Mutating a nanobody against Sigma-70 region 4

The starting design is a nanobody modelled against the helices of Sigma-70 region 4 from Lachnospiraceae. All structures and binding outcomes here are computed, not measured.

Target: MEAFVEKGNLFLLYSGLLKEKQRQIYEYHILEDMSFTEIGLEMGITRQAAQAVFRKADEKLKFIEENLHLAEKWLSIRRCAEEIQNKARDAEIKALAGEIIHGI

Starting binder: QVQLVESGGGLVQPGGSLRLSCAASGFRFMFFFMYWVRQPPGKGLEWVSGIDESGGSPIYADSVEGRFTIIRDNDKKMVYLQMTSLKTEDTAVYYCAKGPHLTSLSKLSYEGQGTQVTVSS

Predicted complex (target, then binder):
Amino acid sequence: MEAFVEKGNLFLLYSGLLKEKQRQIYEYHILEDMSFTEIGLEMGITRQAAQAVFRKADEKLKFIEENLHLAEKWLSIRRCAEEIQNKARDAEIKALAGEIIHGI
Amino acid sequence: QVQLVESGGGLVQPGGSLRLSCAASGFRFMFFFMYWVRQPPGKGLEWVSGIDESGGSPIYADSVEGRFTIIRDNDKKMVYLQMTSLKTEDTAVYYCAKGPHLTSLSKLSYEGQGTQVTVSS
């Protein structure tokens, strides 16, 4: 499993708990594939400052998951819903499983 | 820079077909579930269809189930909406949206200008 995929999953779950600058820099790097040099130019800060903010955000997201386990729990629920969707023959049951997978 | 560019709309008679396209760039496409939403004349946005990051789990609003098909192509970073058996109530501006796979429809991100679909006799 790629490390940036895991970081993306944590960010998508917990981004509301980050400070605004942490959220912006993490989103730019992980979700928009910007380098810290590019982020620095965009935000008017140094590459090193952007990287330091990212590192703090990354540690905060890891700390939150270590205590709440929401990414782990959602992955387990999603795997179960996918299995239900594959095994069910009833169109309504398949649709409910799809709603769970999409979080609607 | 994040971009979603919709195309393929047009004027069509009831019972007709259209295929909408959405070209994505500036973000890691594979992270996101992709959605089609629409805005009928004088109304708010309503969701139409969605698809997970692998393409294996499409979903549809009840009003379009059986008539519309959502498809994604991760290599080309494209999302399509194949529409058939079109009805006058399908008239709307259609938008492509990206959404996090672990969050609600209220967090969908709309970047494009949409594409107009008009179904009229």

Binder Arg28, Phe31 and Phe32 cover a patch around target Phe4 and Leu31. Binder Phe33, Asp52 and Glu53 gather around target Arg78, while binder Tyr35 and Ile59 meet target His102. In the binder's third variable loop, CDR3, Leu102 rests against target Leu13 and Trp74.

Trial 1. What does p.Leu102Phe + p.Thr103Gly do in the binder's CDR3?

Prediction: Computed binding goes up, and this variant becomes the running best. Binder Phe102 keeps leucine's contacts with target Leu13 and Trp74 and adds Asn9 and Leu12, while binder position 103 only grazes the target either way. The larger ring plausibly fills this mostly hydrophobic patch better, though neither mutation is tested alone.

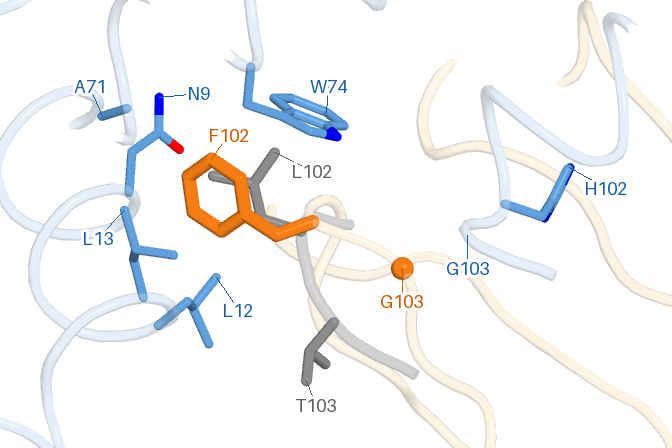
Mutations p.Leu102Phe + p.Thr103Gly near target Leu13 and Trp74, with old side chains gray, new ones orange and target residues blue. Throughout, dashed lines are the polar contacts of just the one model drawn; the text follows the consensus of the predictions, so the two can differ.

Trial 2. How does p.Ser104Gly, in the same loop, fare?

Prediction: It is predicted to be neutral and is not kept. Serine brushes target Gly103 and glycine brushes target His102, so there seems little to lose.

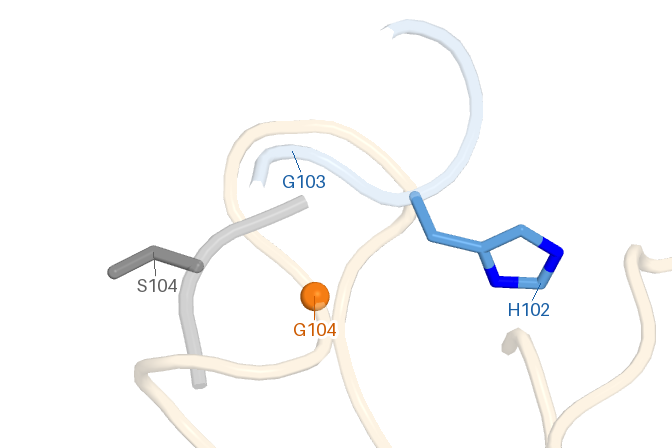
Mutation p.Ser104Gly beside target His102 and Gly103.

Trial 3. What follows from p.Phe33Tyr + p.Ile59Pro?

Prediction: Computed binding falls sharply. In the running best, binder Phe33 lies against target Arg78, Ile101 and His102, and binder Ile59 against target Gly98, Glu99 and His102. The variant cannot be placed reliably. The added hydroxyl may crowd the interface, or proline may distort the backbone.

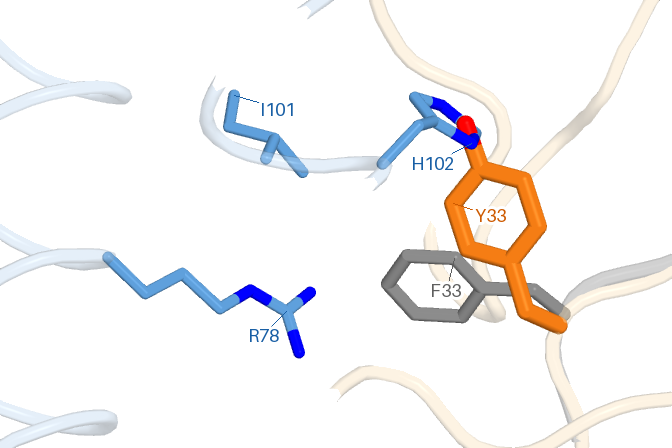
Mutation p.Phe33Tyr, overlaid on the earlier pose, with target Arg78, Ile101 and His102.

Trial 4. And p.Phe33Tyr + p.Gly103Pro?

Prediction: The pair is predicted to be strongly deleterious. Its placement is uncertain, so the new contacts are unknown. Binder Gly103 hardly meets the target, and the recurring tyrosine suggests trouble beside target Arg78, although proline could also bend CDR3.

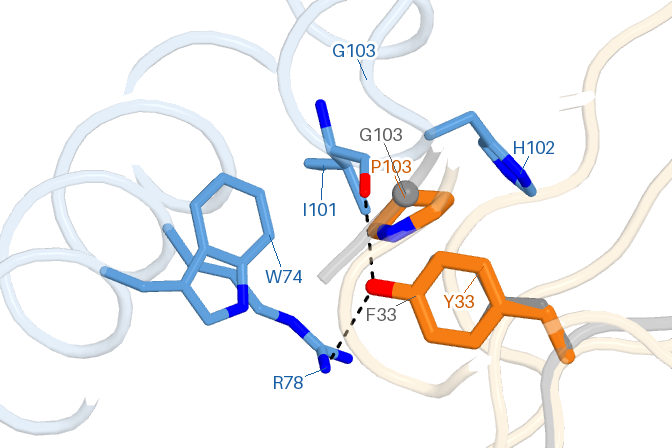
Mutations p.Phe33Tyr + p.Gly103Pro with target Trp74, Arg78 and His102.

Trial 5. What is the effect of p.Ile51His + p.Asp52Lys?

Prediction: Computed binding goes far down, and no dependable complex emerges. Binder Ile51 has only marginal contact, but Asp52 forms a salt bridge with target Arg78. Lysine could suit nearby target Glu82, yet would probably repel that arginine. Histidine might also disturb the nanobody's own packing.

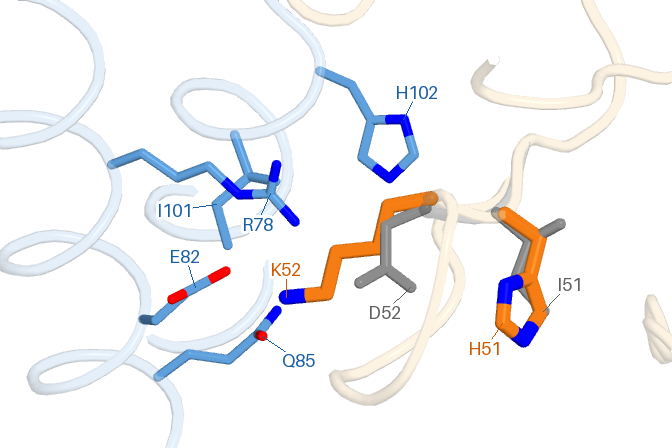
Mutations p.Ile51His + p.Asp52Lys, overlaid on the earlier pose, with target Arg78 and Glu82.

Trial 6. How does p.Glu53Lys + p.Gly103Phe compare with the running best?

Prediction: It is predicted to diminish binding greatly, and its position on the target is unresolved. Binder Glu53 supplies the other salt bridge to target Arg78, so charge reversal is again a likely cause, though added bulk in CDR3 may contribute.

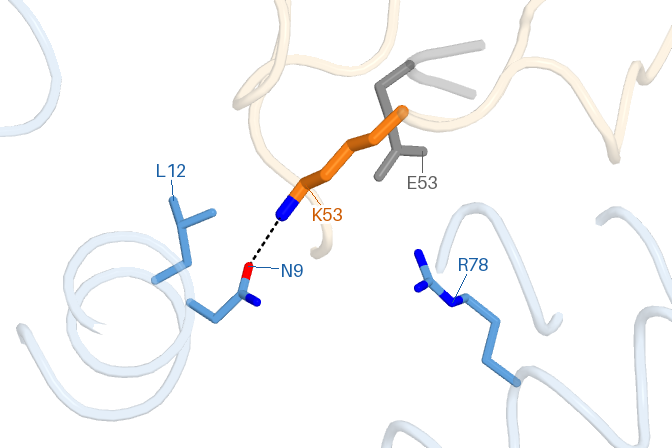
Mutation p.Glu53Lys with target Asn9, Leu12 and Arg78.

Trial 7. What happens with p.Ile59Val?

Prediction: Computed binding holds about level, and isoleucine stays. Valine retains target His102 and trades Gly98 and Glu99 for Ile104, while binder Tyr35 loses its packing against target His102. A smaller branched hydrophobic residue appears adequate here.

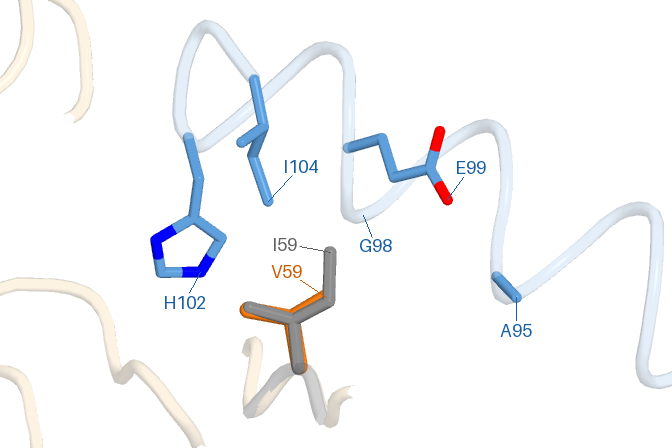
Mutation p.Ile59Val with target Gly98, Glu99, His102 and Ile104.

Trial 8. What does p.Phe31Leu do in the binder's first variable loop?

Prediction: It is predicted to be beneficial and joins the running best. Leucine keeps the ring's contacts with target Phe4, Val5, Gly8 and Leu31 but no longer reaches Ile30. The contacts alone do not explain the gain; a smaller aliphatic side chain may fit this nonpolar patch more easily.

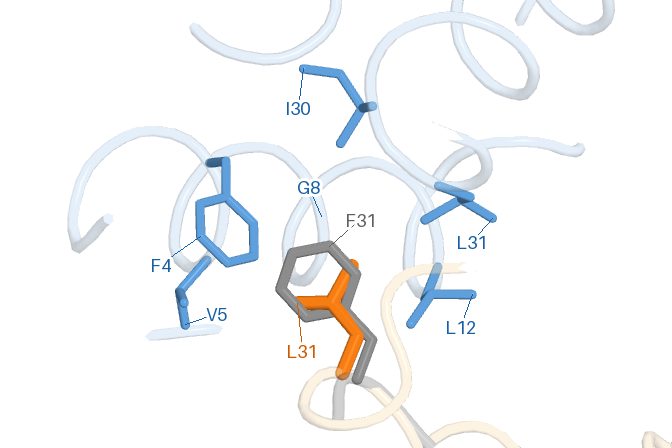
Mutation p.Phe31Leu among target Phe4, Val5, Gly8, Ile30 and Leu31.

Trial 9. What comes of p.Arg28Ser + p.Ile59Gln?

Prediction: Computed binding drops steeply, leaving no trustworthy pose. Binder Arg28 normally lies against target Phe4, forms a salt bridge with target Asp33 and hydrogen-bonds to the backbone of target Ile30 and Leu31. Serine lacks that reach and charge, while glutamine makes a hydrophobic contact residue polar. Either could matter.

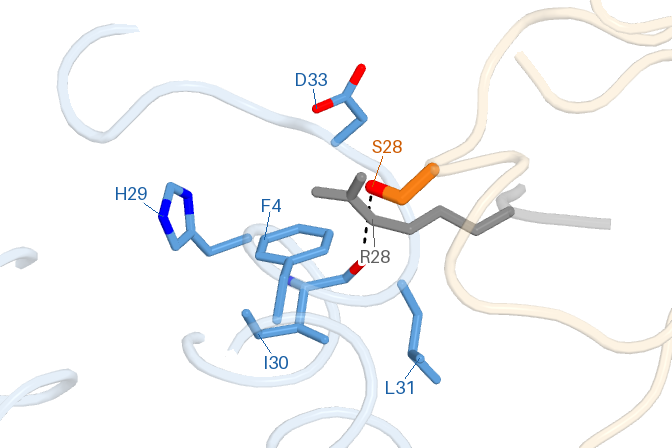
Mutation p.Arg28Ser with target Phe4, Ile30, Leu31 and Asp33.

Trial 10. How does the design respond to p.Gly26Arg + p.Ser57Lys?

Prediction: The pair is predicted to be neutral, so the running best stands. Binder position 26 only skims target Glu32 either way. Binder Lys57 exchanges serine's contacts with target Gln85 and Ile101 for packing against Glu82 and a hydrogen bond to Asn86, keeping the backbone bond to His102. Binder Val2 and Met30 lose contacts, and the gains and losses may cancel.

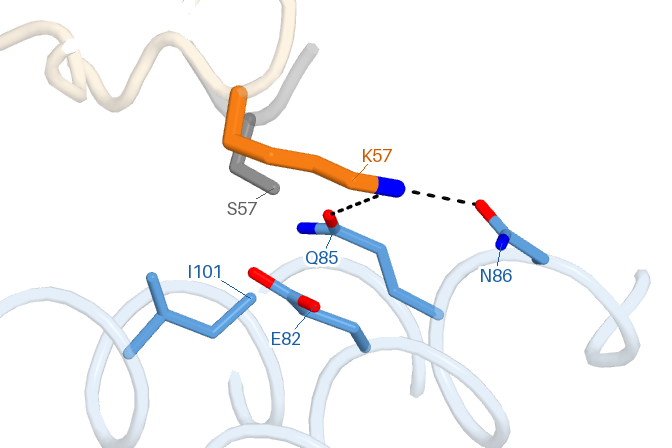
Mutation p.Ser57Lys with target Glu82, Gln85, Asn86 and Ile101.

Trial 11. What about p.Tyr35Gln + p.Gly56Asn?

Prediction: Computed binding goes down. Binder Tyr35 both presses against and hydrogen-bonds to target His102, whereas glutamine makes no lasting contact. Binder Phe32 and Trp47 also lose touch with target Leu12 and Ile104, respectively. Binder position 56 has no stable contact before or after, making the missing tyrosine the likelier cause.

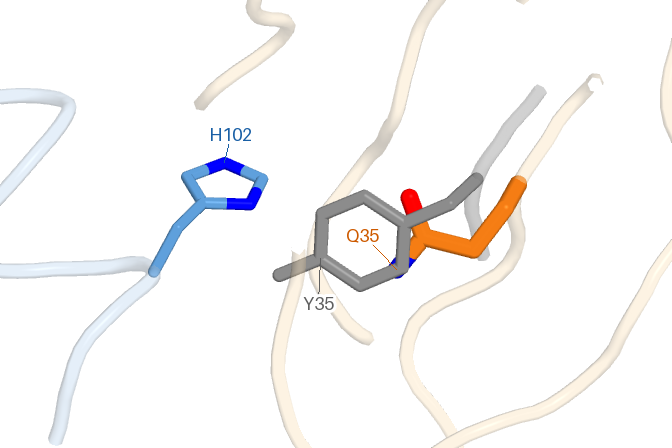
Mutation p.Tyr35Gln beside target His102.

Trial 12. What results from p.Arg28Ile + p.Ile59His?

Prediction: It is predicted to be severely deleterious, and the binder cannot be positioned with confidence. Isoleucine cannot reproduce arginine's salt bridge to target Asp33, and a polar ring may fit poorly against target Gly98 and His102. The two effects cannot be separated.

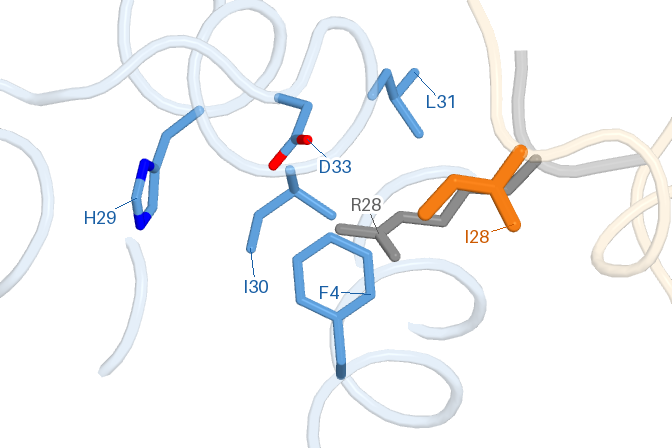
Mutation p.Arg28Ile near target Phe4, Leu31 and Asp33.

Trial 13. How does p.Arg28Asn + p.Lys107Arg fare?

Prediction: It is predicted to boost binding and becomes the running best. Binder Asn28 keeps only the backbone-to-backbone hydrogen bond with target Leu31. Binder Arg107 bonds to the backbone of target Leu12, where lysine had no steady partner. Binder Ser104 and Leu105 gain bonds to the backbone of target His102, and binder Phe102 reaches target Ala71, while some packing against target Phe4 and Ile104 disappears.

A better anchored CDR3 may outweigh those losses, though neither mutation is isolated. Since binder Arg28 is dispensable here, suspicion in trials 9 and 12 shifts toward position 59.

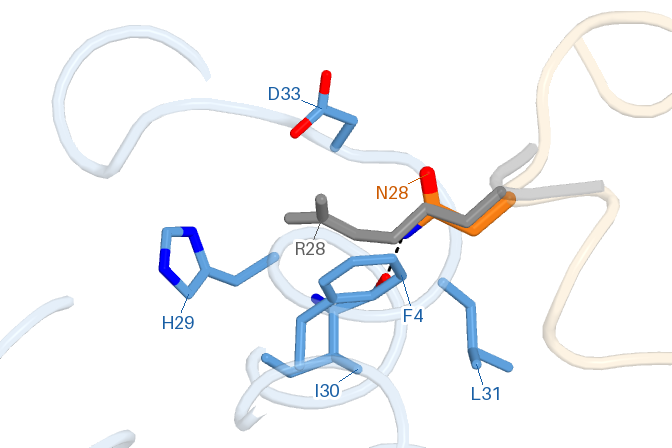
Mutation p.Arg28Asn with target Phe4, Ile30, Leu31 and Asp33.

Trial 14. What does p.Asn28Arg + p.Glu53Asn do?

Prediction: Computed binding goes down by a large margin. Binder Arg28 regains its former contacts, but Asn53 offers target Arg78 a hydrogen bond in place of a salt bridge. Binder Leu31 also loses target Gly8 and Leu31, and binder Phe102 swaps target Asn9 for Leu12. Because earlier running bests carry Arg28, the lost negative charge is the more plausible cause.

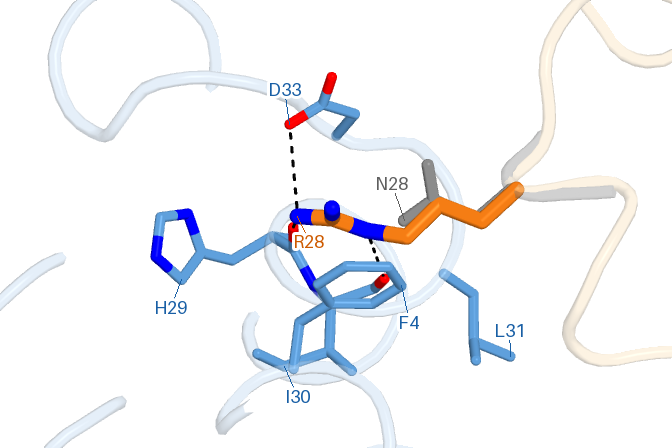
Mutation p.Asn28Arg with target Phe4, Ile30, Leu31 and Asp33.

Trial 15. And p.Asn28Met + p.Glu53Trp?

Prediction: The pair is predicted to diminish binding heavily, with no reliable arrangement to inspect. Methionine could in principle keep the backbone bond to target Leu31, but bulky, uncharged tryptophan cannot form a salt bridge with target Arg78. This again suggests that binder Glu53 matters.

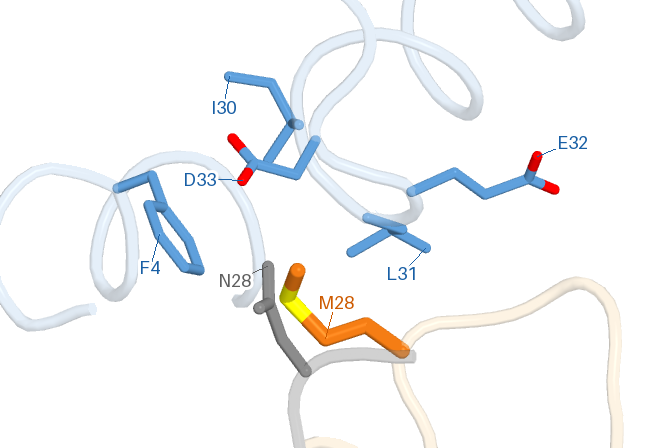
Mutation p.Asn28Met near target Leu31, Glu32 and Asp33.

Trial 16. What is the effect of p.Phe33Trp + p.His101Asn?

Prediction: Computed binding plunges, and the variant's pose is uncertain. Tryptophan may be too large for phenylalanine's place against target Arg78, Ile101 and His102. Binder His101 touches and hydrogen-bonds to target Asn9, contacts that the smaller asparagine might not preserve.

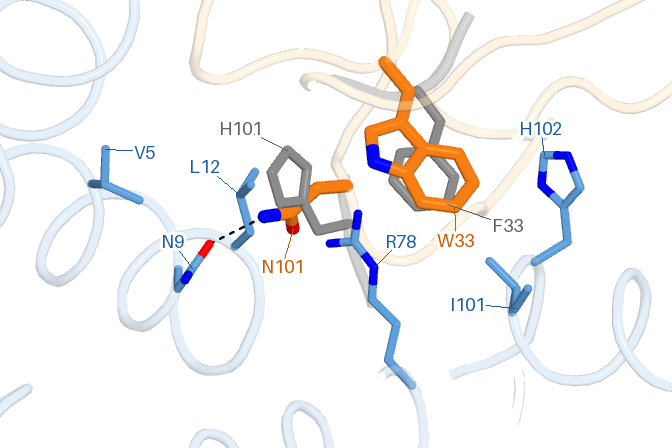
Mutations p.Phe33Trp + p.His101Asn with target Asn9, Arg78, Ile101 and His102.

The overall best is the design from trial 13, carrying p.Arg28Asn + p.Phe31Leu + p.Leu102Phe + p.Thr103Gly + p.Lys107Arg. Its interface is modelled with confidence, and its predicted binding is far better than the starting design's.

Final binder: QVQLVESGGGLVQPGGSLRLSCAASGFNFMLFFMYWVRQPPGKGLEWVSGIDESGGSPIYADSVEGRFTIIRDNDKKMVYLQMTSLKTEDTAVYYCAKGPHFGSLSRLSYEGQGTQVTVSS

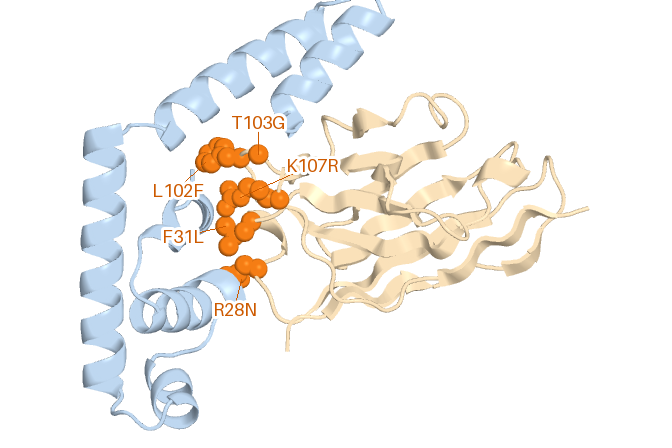
The final complex, with the target pale blue, the binder pale orange and side chains that differ from the start as orange spheres.

Against this target, the predictions favor acidic residues at binder positions 52 and 53 facing target Arg78, with binder Phe33 alongside. Around target His102, they favor binder Tyr35 and a branched hydrophobic residue, isoleucine or valine, at 59. Leucine is preferred to phenylalanine at binder position 31. In CDR3, they favor Phe102 against target Leu13 and Trp74 and binder Arg107 reaching the target backbone, although each is tested only with its companion mutation, Gly103 or Asn28. Binder positions 26, 57 and 104 tolerate the substitutions tried.

On the evidence of paired mutations, the predictions favor avoiding loss or reversal of charge at binder positions 52 and 53, larger aromatics at 33, removal of the tyrosine at 35, and proline or polar residues at 59.